# Editing an antibody against a MalT-like TPR domain

The starting design is an antibody Fv whose loops lie across a largely helical surface of a MalT-like TPR region domain-containing protein from Streptomyces antimycoticus. All structures here, and every gain, loss or tie, come from computation rather than measurement.

Target: MRRLTGDYAGASELAEQSLKLFRTLGNRHSEAKALQDLGRVQTELRTFTAATDLLARSRALFAEVGDTQGKRKH

Starting design: VH: QVQLVQSGAEVKKPGSSVKVSCKASGYNIFNHSVHWVRQAPGQGLEWIGYIFLAIDLLEYNQKFKDKATITADESTNTAYMELSSLRSEDTAVYYCARLTIFRAYWGQGTLVTVSS VL: DIQMTQSPSTLSASVGDRVTITCSASSSVYDVHWYQQKPGKAPKLLIYTSSYLESGVPARFSGSGSGTEFTLTISSLQPDDFATYYCHQDDNYPLTFGQGTKVEVK

A model of the two together, with the target as the first chain:
Amino acid sequence: MRRLTGDYAGASELAEQSLKLFRTLGNRHSEAKALQDLGRVQTELRTFTAATDLLARSRALFAEVGDTQGKRKH
Amino acid sequence: QVQLVQSGAEVKKPGSSVKVSCKASGYNIFNHSVHWVRQAPGQGLEWIGYIFLAIDLLEYNQKFKDKATITADESTNTAYMELSSLRSEDTAVYYCARLTIFRAYWGQGTLVTVSS
Amino acid sequence: DIQMTQSPSTLSASVGDRVTITCSASSSVYDVHWYQQKPGKAPKLLIYTSSYLESGVPARFSGSGSGTEFTLTISSLQPDDFATYYCHQDDNYPLTFGQGTKVEVK
Repeated sequence: MRRLTGDYAGASELAEQSLKLFRTLGNRHSEAKALQDLGRVQTELRTFTAATDLLARSRALFAEVGDTQGKRKH
Repeated sequence: QVQLVQSGAEVKKPGSSVKVSCKASGYNIFNHSVHWVRQAPGQGLEWIGYIFLAIDLLEYNQKFKDKATITADESTNTAYMELSSLRSEDTAVYYCARLTIFRAYWGQGTLVTVSS
Repeated sequence: DIQMTQSPSTLSASVGDRVTITCSASSSVYDVHWYQQKPGKAPKLLIYTSSYLESGVPARFSGSGSGTEFTLTISSLQPDDFATYYCHQDDNYPLTFGQGTKVEVK
């Protein structure tokens, strides 16, 4: 992967691709992680409203996965 | 100053092919997706597919899988879409675009007219 | 495939009107984006992730919704707002657009 210093927009697009993949596969834990990564990158881009929303969506999804303990691992 | 500049309009005969170029400036296409979208006269927008070089992703709308071939050349910072076996219903404006959840940058569009 | 269906297809309105366009998805989506397009021009992003205004978009535009139902609202229509509007989903392949809503002069 090329150096992404100062290219958080490229990092954001990589995180978007991960999010789409995990949504397609139905992997809810990895989806939550991808939302978290995307929110972190948006914080670096100083898009704070979008970042807060993405992190909240991630927390809700992690809670959902935890609420269905024993049904889904990773 | 992100910009996408497409090749000029084309008039083609049925059965031929056309290759539309999309040159990016202000960024490196290697780390960013390039999408292709068409708009037939008086119609809405249809997504054709996209390429993302850094992760070797190439995805097509099933409708266009046997019609369109999407490529990109990092050394010239240019994406391409080739349409094969052209028919009159392929007449449309074809856009390249960098589409993300947060931003959109569109080329100016390339009119491809297929007529006998 | 997720179909995006807009209502109405054509809307006649006057300057100053409140305009509401709806977008229904055939199955639940996470967000929609809204584009404006004028004749001979590429689409322009107005609203991303359902409710956030793109930079430079006037505050009279707003978006809302979740699941299968989304709306674009123009609180007081201006002459520059006569255009065609598209909703778009980008979290499921193939990416799809609504059929468009043409907002035209009454």

Binder residues carry H: for the heavy chain or L: for the light chain, numbered sequentially along each; target residues have no prefix.

The heavy chain gathers around target E13, which hydrogen-bonds to H:H32 and H:S33 and forms a salt bridge with H:R98. H:Y50, H:F52 and H:I55 meet Q17. From CDR-H3, H:I101 lies against E16, and H:F102 rests among L38, Q42, A50 and L54. The light chain reaches K20, R23, R28, D53 and R57.

## H:N31Q

With H:N31Q, the binder is predicted to grip about as tightly as the starting design. This CDR-H1 asparagine packs against L4, whereas the longer glutamine only grazes D7, G10 and E13. The L4 contact seems dispensable.

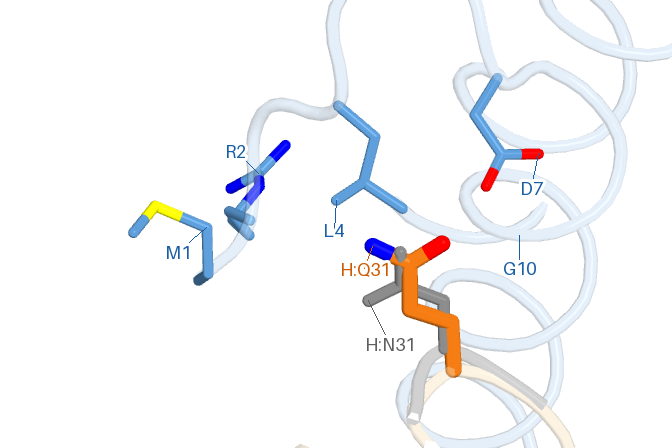
H:N31Q near target M1, R2, L4, D7 and G10, with the old side chain gray, the new one orange and target residues blue. Throughout, dashed lines are the polar contacts of just the one model drawn; the text follows the consensus of the predictions, so the two can differ.

## H:N28A

The computed effect of H:N28A on binding is flat. Neither side chain makes a lasting target contact from this CDR-H1 position, so removing the amide presumably costs little.

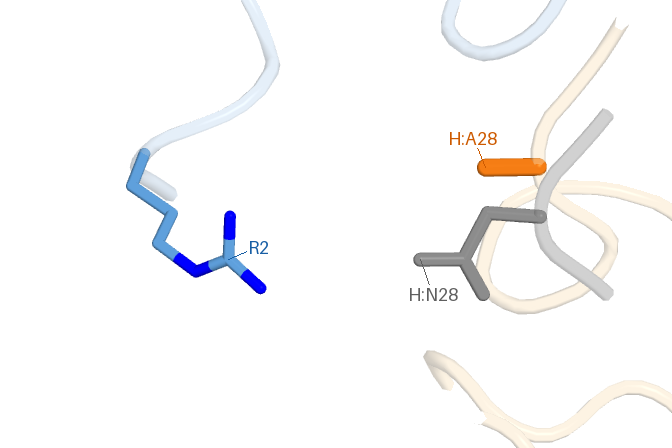
H:N28A with target R2.

## H:N31Y and H:H32Y

Together, H:N31Y and H:H32Y are strongly unfavorable for predicted binding. The originals cover L4, A9 and E13, with the histidine hydrogen-bonding to E13. The candidate has no reliable pose. Two tyrosines may crowd CDR-H1, but this pair alone cannot tell us which matters.

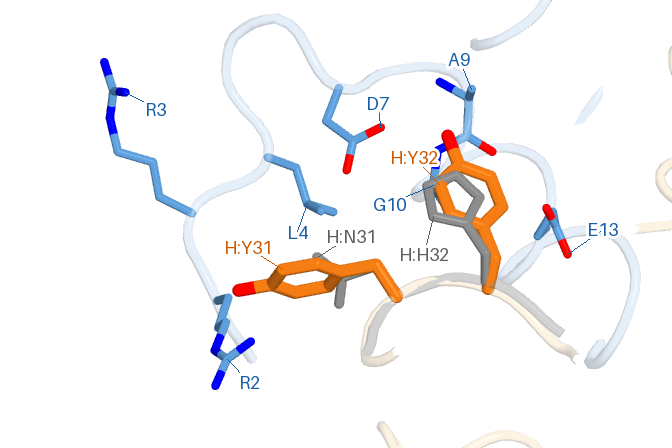
H:N31Y and H:H32Y laid onto the earlier design's pose, near target L4, A9 and E13.

## H:S33F

Once H:S33F is made, the modelled grip is far looser than in the best design so far. The serine hydrogen-bonds to E13 through both backbone and side chain; with phenylalanine, no placement is convincing. A bulky ring without a hydroxyl is probably a poor neighbour for that carboxylate.

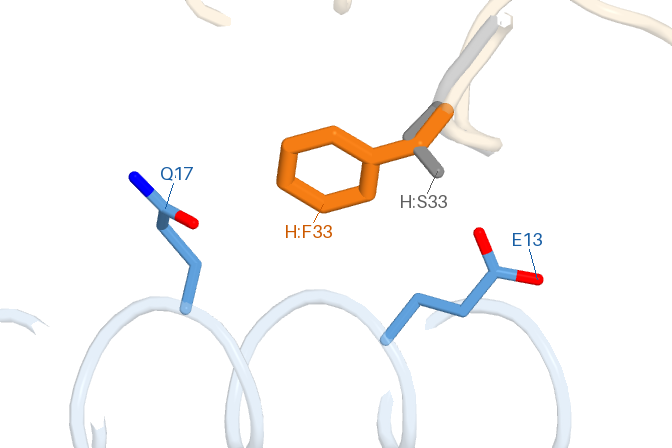
H:S33F with target E13 and Q17.

## L:D90F

For L:D90F, computed binding holds level. This CDR-L3 residue hydrogen-bonds to K20 through its backbone, and phenylalanine keeps the bond. That likely explains why so drastic a change of side chain passes unnoticed.

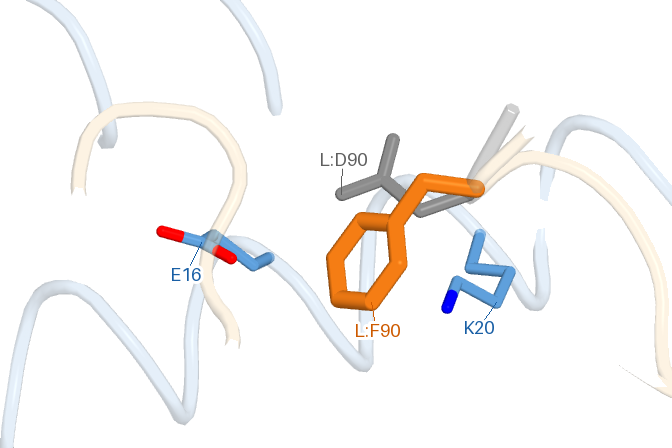
L:D90F with target E16 and K20.

## L:Y30N

L:Y30N has no appreciable effect on predicted binding. In CDR-L1, asparagine packs against R23 as tyrosine does, but the hydrogen bond to R28 goes, as does the L:D90 backbone bond to K20. Neither appears essential.

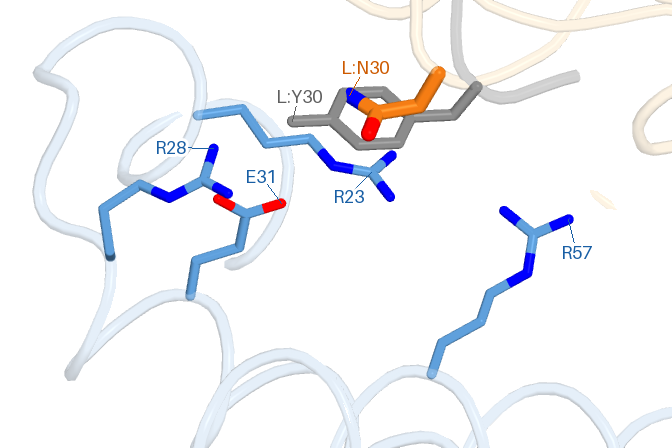
L:Y30N with target R23, R28, E31 and R57.

## H:H32Y

With H:H32Y alone, the binder is expected to hold far more weakly, and again no pose can be trusted. This edit is therefore enough to reproduce the double tyrosine's failure. Histidine packs against A9 and E13 while bonding to E13, and I suspect the longer ring cannot do both.

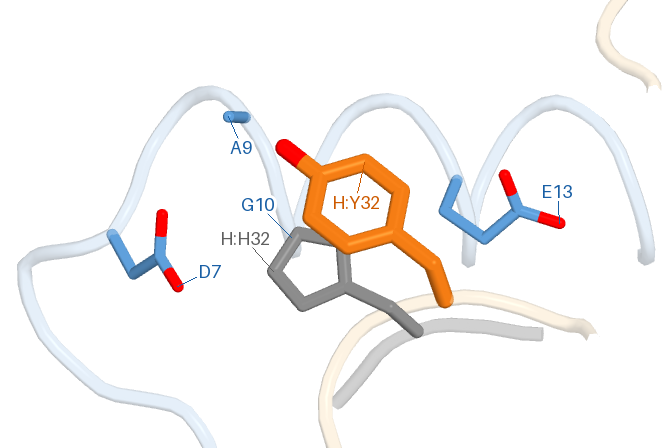
H:H32Y with target D7, A9, G10 and E13.

## L:Y52N

The computed outcome of L:Y52N is positive for binding. The CDR-L2 tyrosine simply leans on D53, while asparagine hydrogen-bonds to it. A small amide donor plausibly suits an exposed carboxylate better than an aromatic ring does. The edit is carried forward.

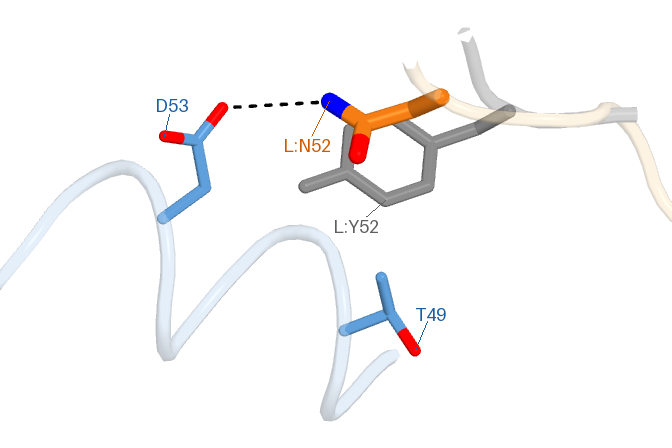
L:Y52N with target T49 and D53.

## L:D91S

The predicted effect of L:D91S is neutral. The CDR-L3 aspartate only brushes K20 and R23, and serine has no persistent contact, so little seems at stake. Elsewhere H:F30 settles against R2 without a net benefit. The edit is not kept.

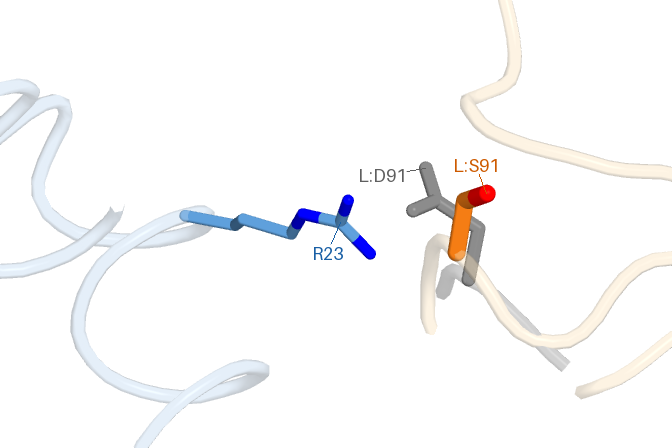
L:D91S with target R23.

## L:N52R

After L:N52R, the modelled grip is looser than in the best design so far. Arginine replaces the hydrogen bond to D53 with a salt bridge and packs against T49 and D53, but framework L:Y48 loses its packing on A50. Since asparagine beats both tyrosine and arginine, compactness may matter more here than complementary charge.

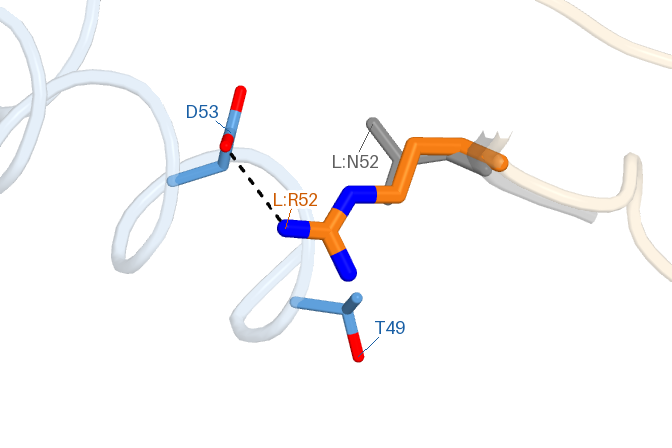
L:N52R with target T49 and D53.

## H:N31H, H:A54K and H:I101M

Combining H:N31H, H:A54K and H:I101M improves computed binding. H:N31, by now hydrogen-bonded to D7, becomes a histidine that skims G10 and E13. In CDR-H2, lysine reaches L14, where alanine had no steady contact. Methionine keeps the backbone bond and packing at E16, and its flexible, nonpolar chain extends to L19. The H:R98 salt bridge to E13 is lost.

The added packing may explain the gain, but no edit is isolated. All three are carried forward.

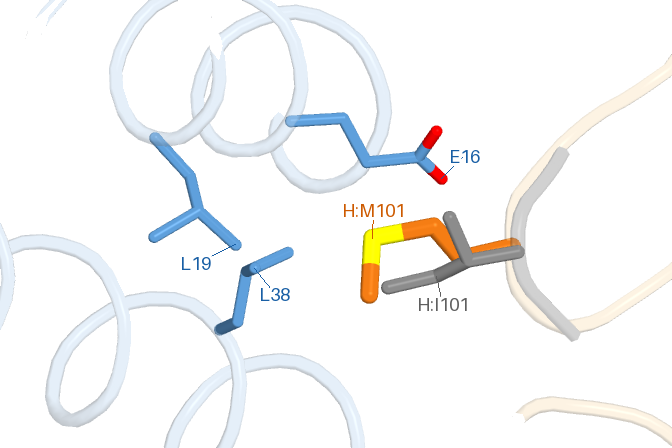
H:I101M with target E16, L19 and L38.

## H:F102S and L:D91K

H:F102S with L:D91K is severely unfavorable for predicted binding and leaves no credible pose. Serine removes the ring lying among E16, L38, Q42, A50 and L54, while lysine puts positive charge near K20 and R23. I would suspect the lost ring first, though repulsion could contribute.

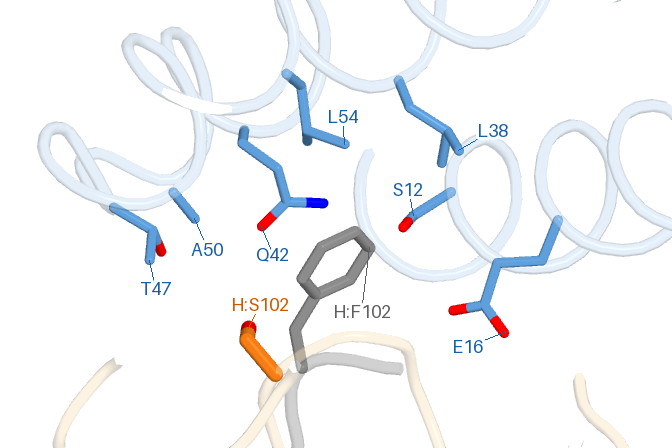
H:F102S laid onto the earlier design's pose, near target E16, L38, Q42, A50 and L54.

## H:S33H, H:R103Q and L:Y30D

With H:S33H, H:R103Q and L:Y30D, the binder is predicted to grip far more loosely. Histidine keeps the E13 bonds, packs against E13 and adds a bond to Q17. Glutamine drops the CDR-H3 arginine's hydrogen bond to T47. Aspartate stays against R23 and forms a salt bridge with it, but sits near the like-charged E31.

Elsewhere, H:R98 pairs with E13, L:D91 pairs with R23 and H:L57 packs against Q17, while packing is lost between H:K54 and L14, H:I55 and Q17, and H:F102 and E16. Crowding or repulsion may outweigh the new bonds; the edits cannot be separated.

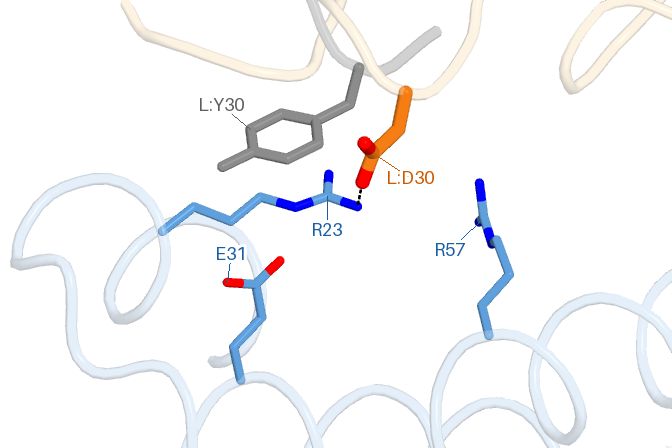
L:Y30D with target R23, E31 and R57.

## H:R98V, L:Y30N and L:T49I

Computed binding is essentially unchanged by H:R98V, L:Y30N and L:T49I. H:R98 now only grazes A9, and valine has no steady contact. Asparagine again preserves packing on R23. In CDR-L2, isoleucine adds glancing contacts with A50 and L54 to those at D53 and R57.

H:Y27 gains a hydrogen bond to E13 and L:D91 a salt bridge to R23, while H:K54 leaves L14. The arginine looks replaceable in this setting, but none of the edits is kept.

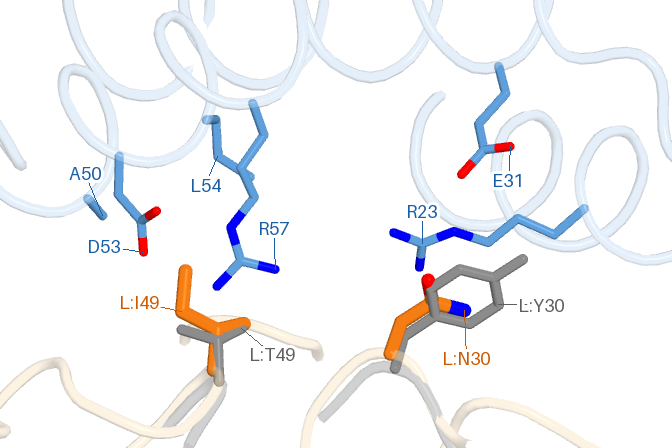
L:Y30N and L:T49I with target R23, E31, A50, D53, L54 and R57.

## H:S33T and H:L57I

The pair H:S33T and H:L57I makes no real difference to predicted binding. Threonine retains both E13 bonds, consistent with a preference for a small hydroxyl side chain. In CDR-H2, isoleucine packs against Q17, which leucine only brushes. H:Y50 also packs against Q17 and H:R98 regains E13, while H:K54 loses L14. The best design so far stands.

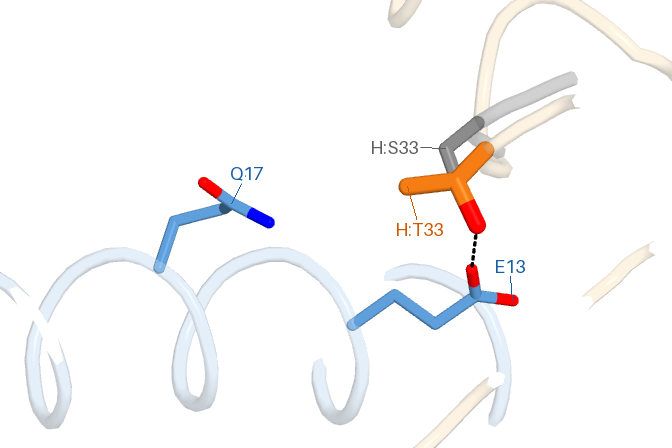
H:S33T with target E13 and Q17.

## H:Y50K, H:R98G and L:D31E

Once H:Y50K, H:R98G and L:D31E are made, the expected grip loosens. Lysine gives up the tyrosine's hydrogen bond to Q17 and brings its charge close to K20. Glycine removes the light touch on A9, and both H:H32 and H:T100 stop packing against E13. In CDR-L1, glutamate keeps the R57 salt bridge and adds one to R23.

Repulsion or a floppier CDR-H3 could outweigh that extra bridge, though neither is tested alone.

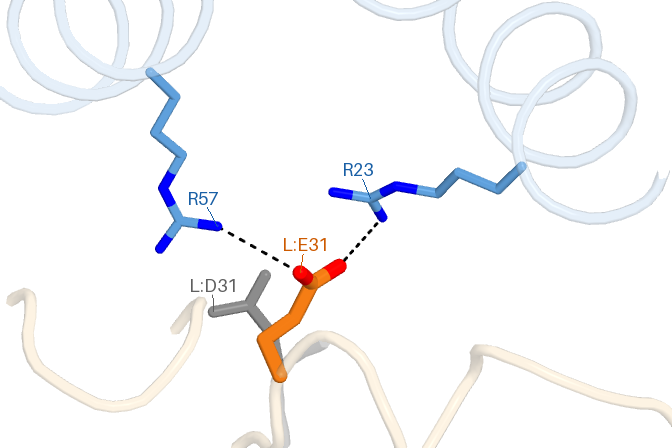
L:D31E with target R23 and R57.

## H:L57K and L:L95N

The computed outcome of H:L57K with L:L95N is a gain in binding. Lysine loses the leucine's faint touch on Q17, and CDR-L3 position 95 has no steady target contact before or after. Both edits make a nonpolar residue polar, but the contacts do not explain the improvement. The two are carried forward together.

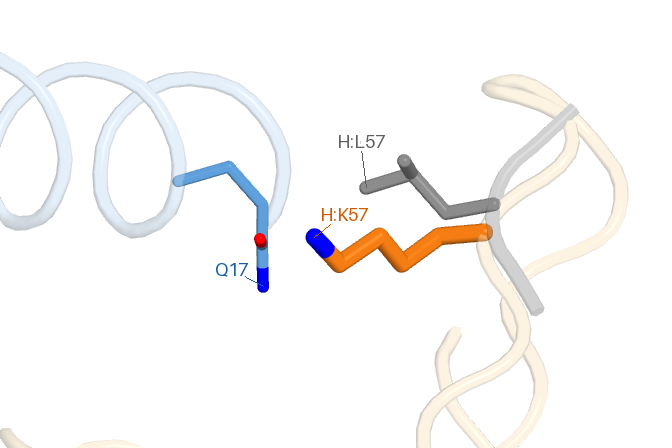
H:L57K with target Q17.

## H:F102Y and L:Y30T

H:F102Y with L:Y30T is unfavorable for predicted binding. Tyrosine hydrogen-bonds to S12 and Q42 and still packs against L38 and Q42, but loses E16, A50 and L54. Threonine keeps the packing on R23. L:N52 gains contact with T49, and L:D90 and L:D91 form salt bridges with K20 and R23, respectively.

The hydroxyl may pull the ring away from its nonpolar seat, although the threonine could share the blame. Neither edit is kept.

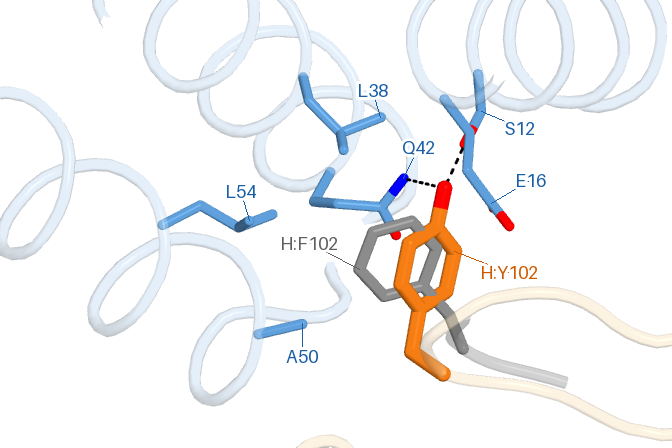
H:F102Y with target S12, E16, L38, Q42, A50 and L54.

## What this target wants

The best design overall carries H:N31H, H:A54K, H:L57K, H:I101M, L:Y52N and L:L95N. It is predicted to bind far better than the start, with moderate confidence in the modelled interface.

Final design: VH: QVQLVQSGAEVKKPGSSVKVSCKASGYNIFHHSVHWVRQAPGQGLEWIGYIFLKIDKLEYNQKFKDKATITADESTNTAYMELSSLRSEDTAVYYCARLTMFRAYWGQGTLVTVSS VL: DIQMTQSPSTLSASVGDRVTITCSASSSVYDVHWYQQKPGKAPKLLIYTSSNLESGVPARFSGSGSGTEFTLTISSLQPDDFATYYCHQDDNYPNTFGQGTKVEVK

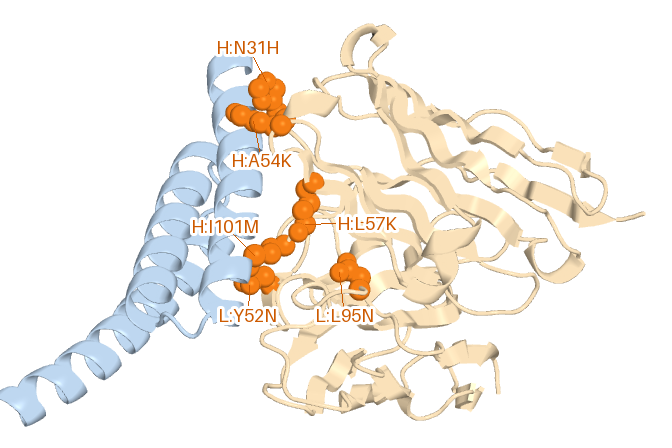
The final complex, with the target pale blue, the binder pale orange and side chains that differ from the start as orange spheres.

The predictions favor a close polar fit around E13: histidine at H:32 and serine or threonine at H:33, with H:T100 packing alongside. Q17 is met by a hydrogen bond from H:Y50 and by packing from H:F52 and H:I55. In CDR-H3, the favored design has methionine at H:101 reaching E16 and L19, and phenylalanine at H:102 covering the patch around L38, A50 and L54, though neither position was varied alone.

On the light chain, the predictions favor a compact hydrogen-bonding residue at L:52 facing D53. An acid at L:31 pairs with R57 and L:Y48 packs against A50, while H:28, L:30, L:90 and L:91 each tolerate at least one substitution.

They argue against tyrosine at H:32, phenylalanine at H:33 and long side chains at L:52. More tentatively, avoid replacing the H:102 phenylalanine or placing like charges beside K20, R23 or E31. Extra salt bridges are a poor guide here, since several candidates gain them while losing packing and are predicted to bind less well.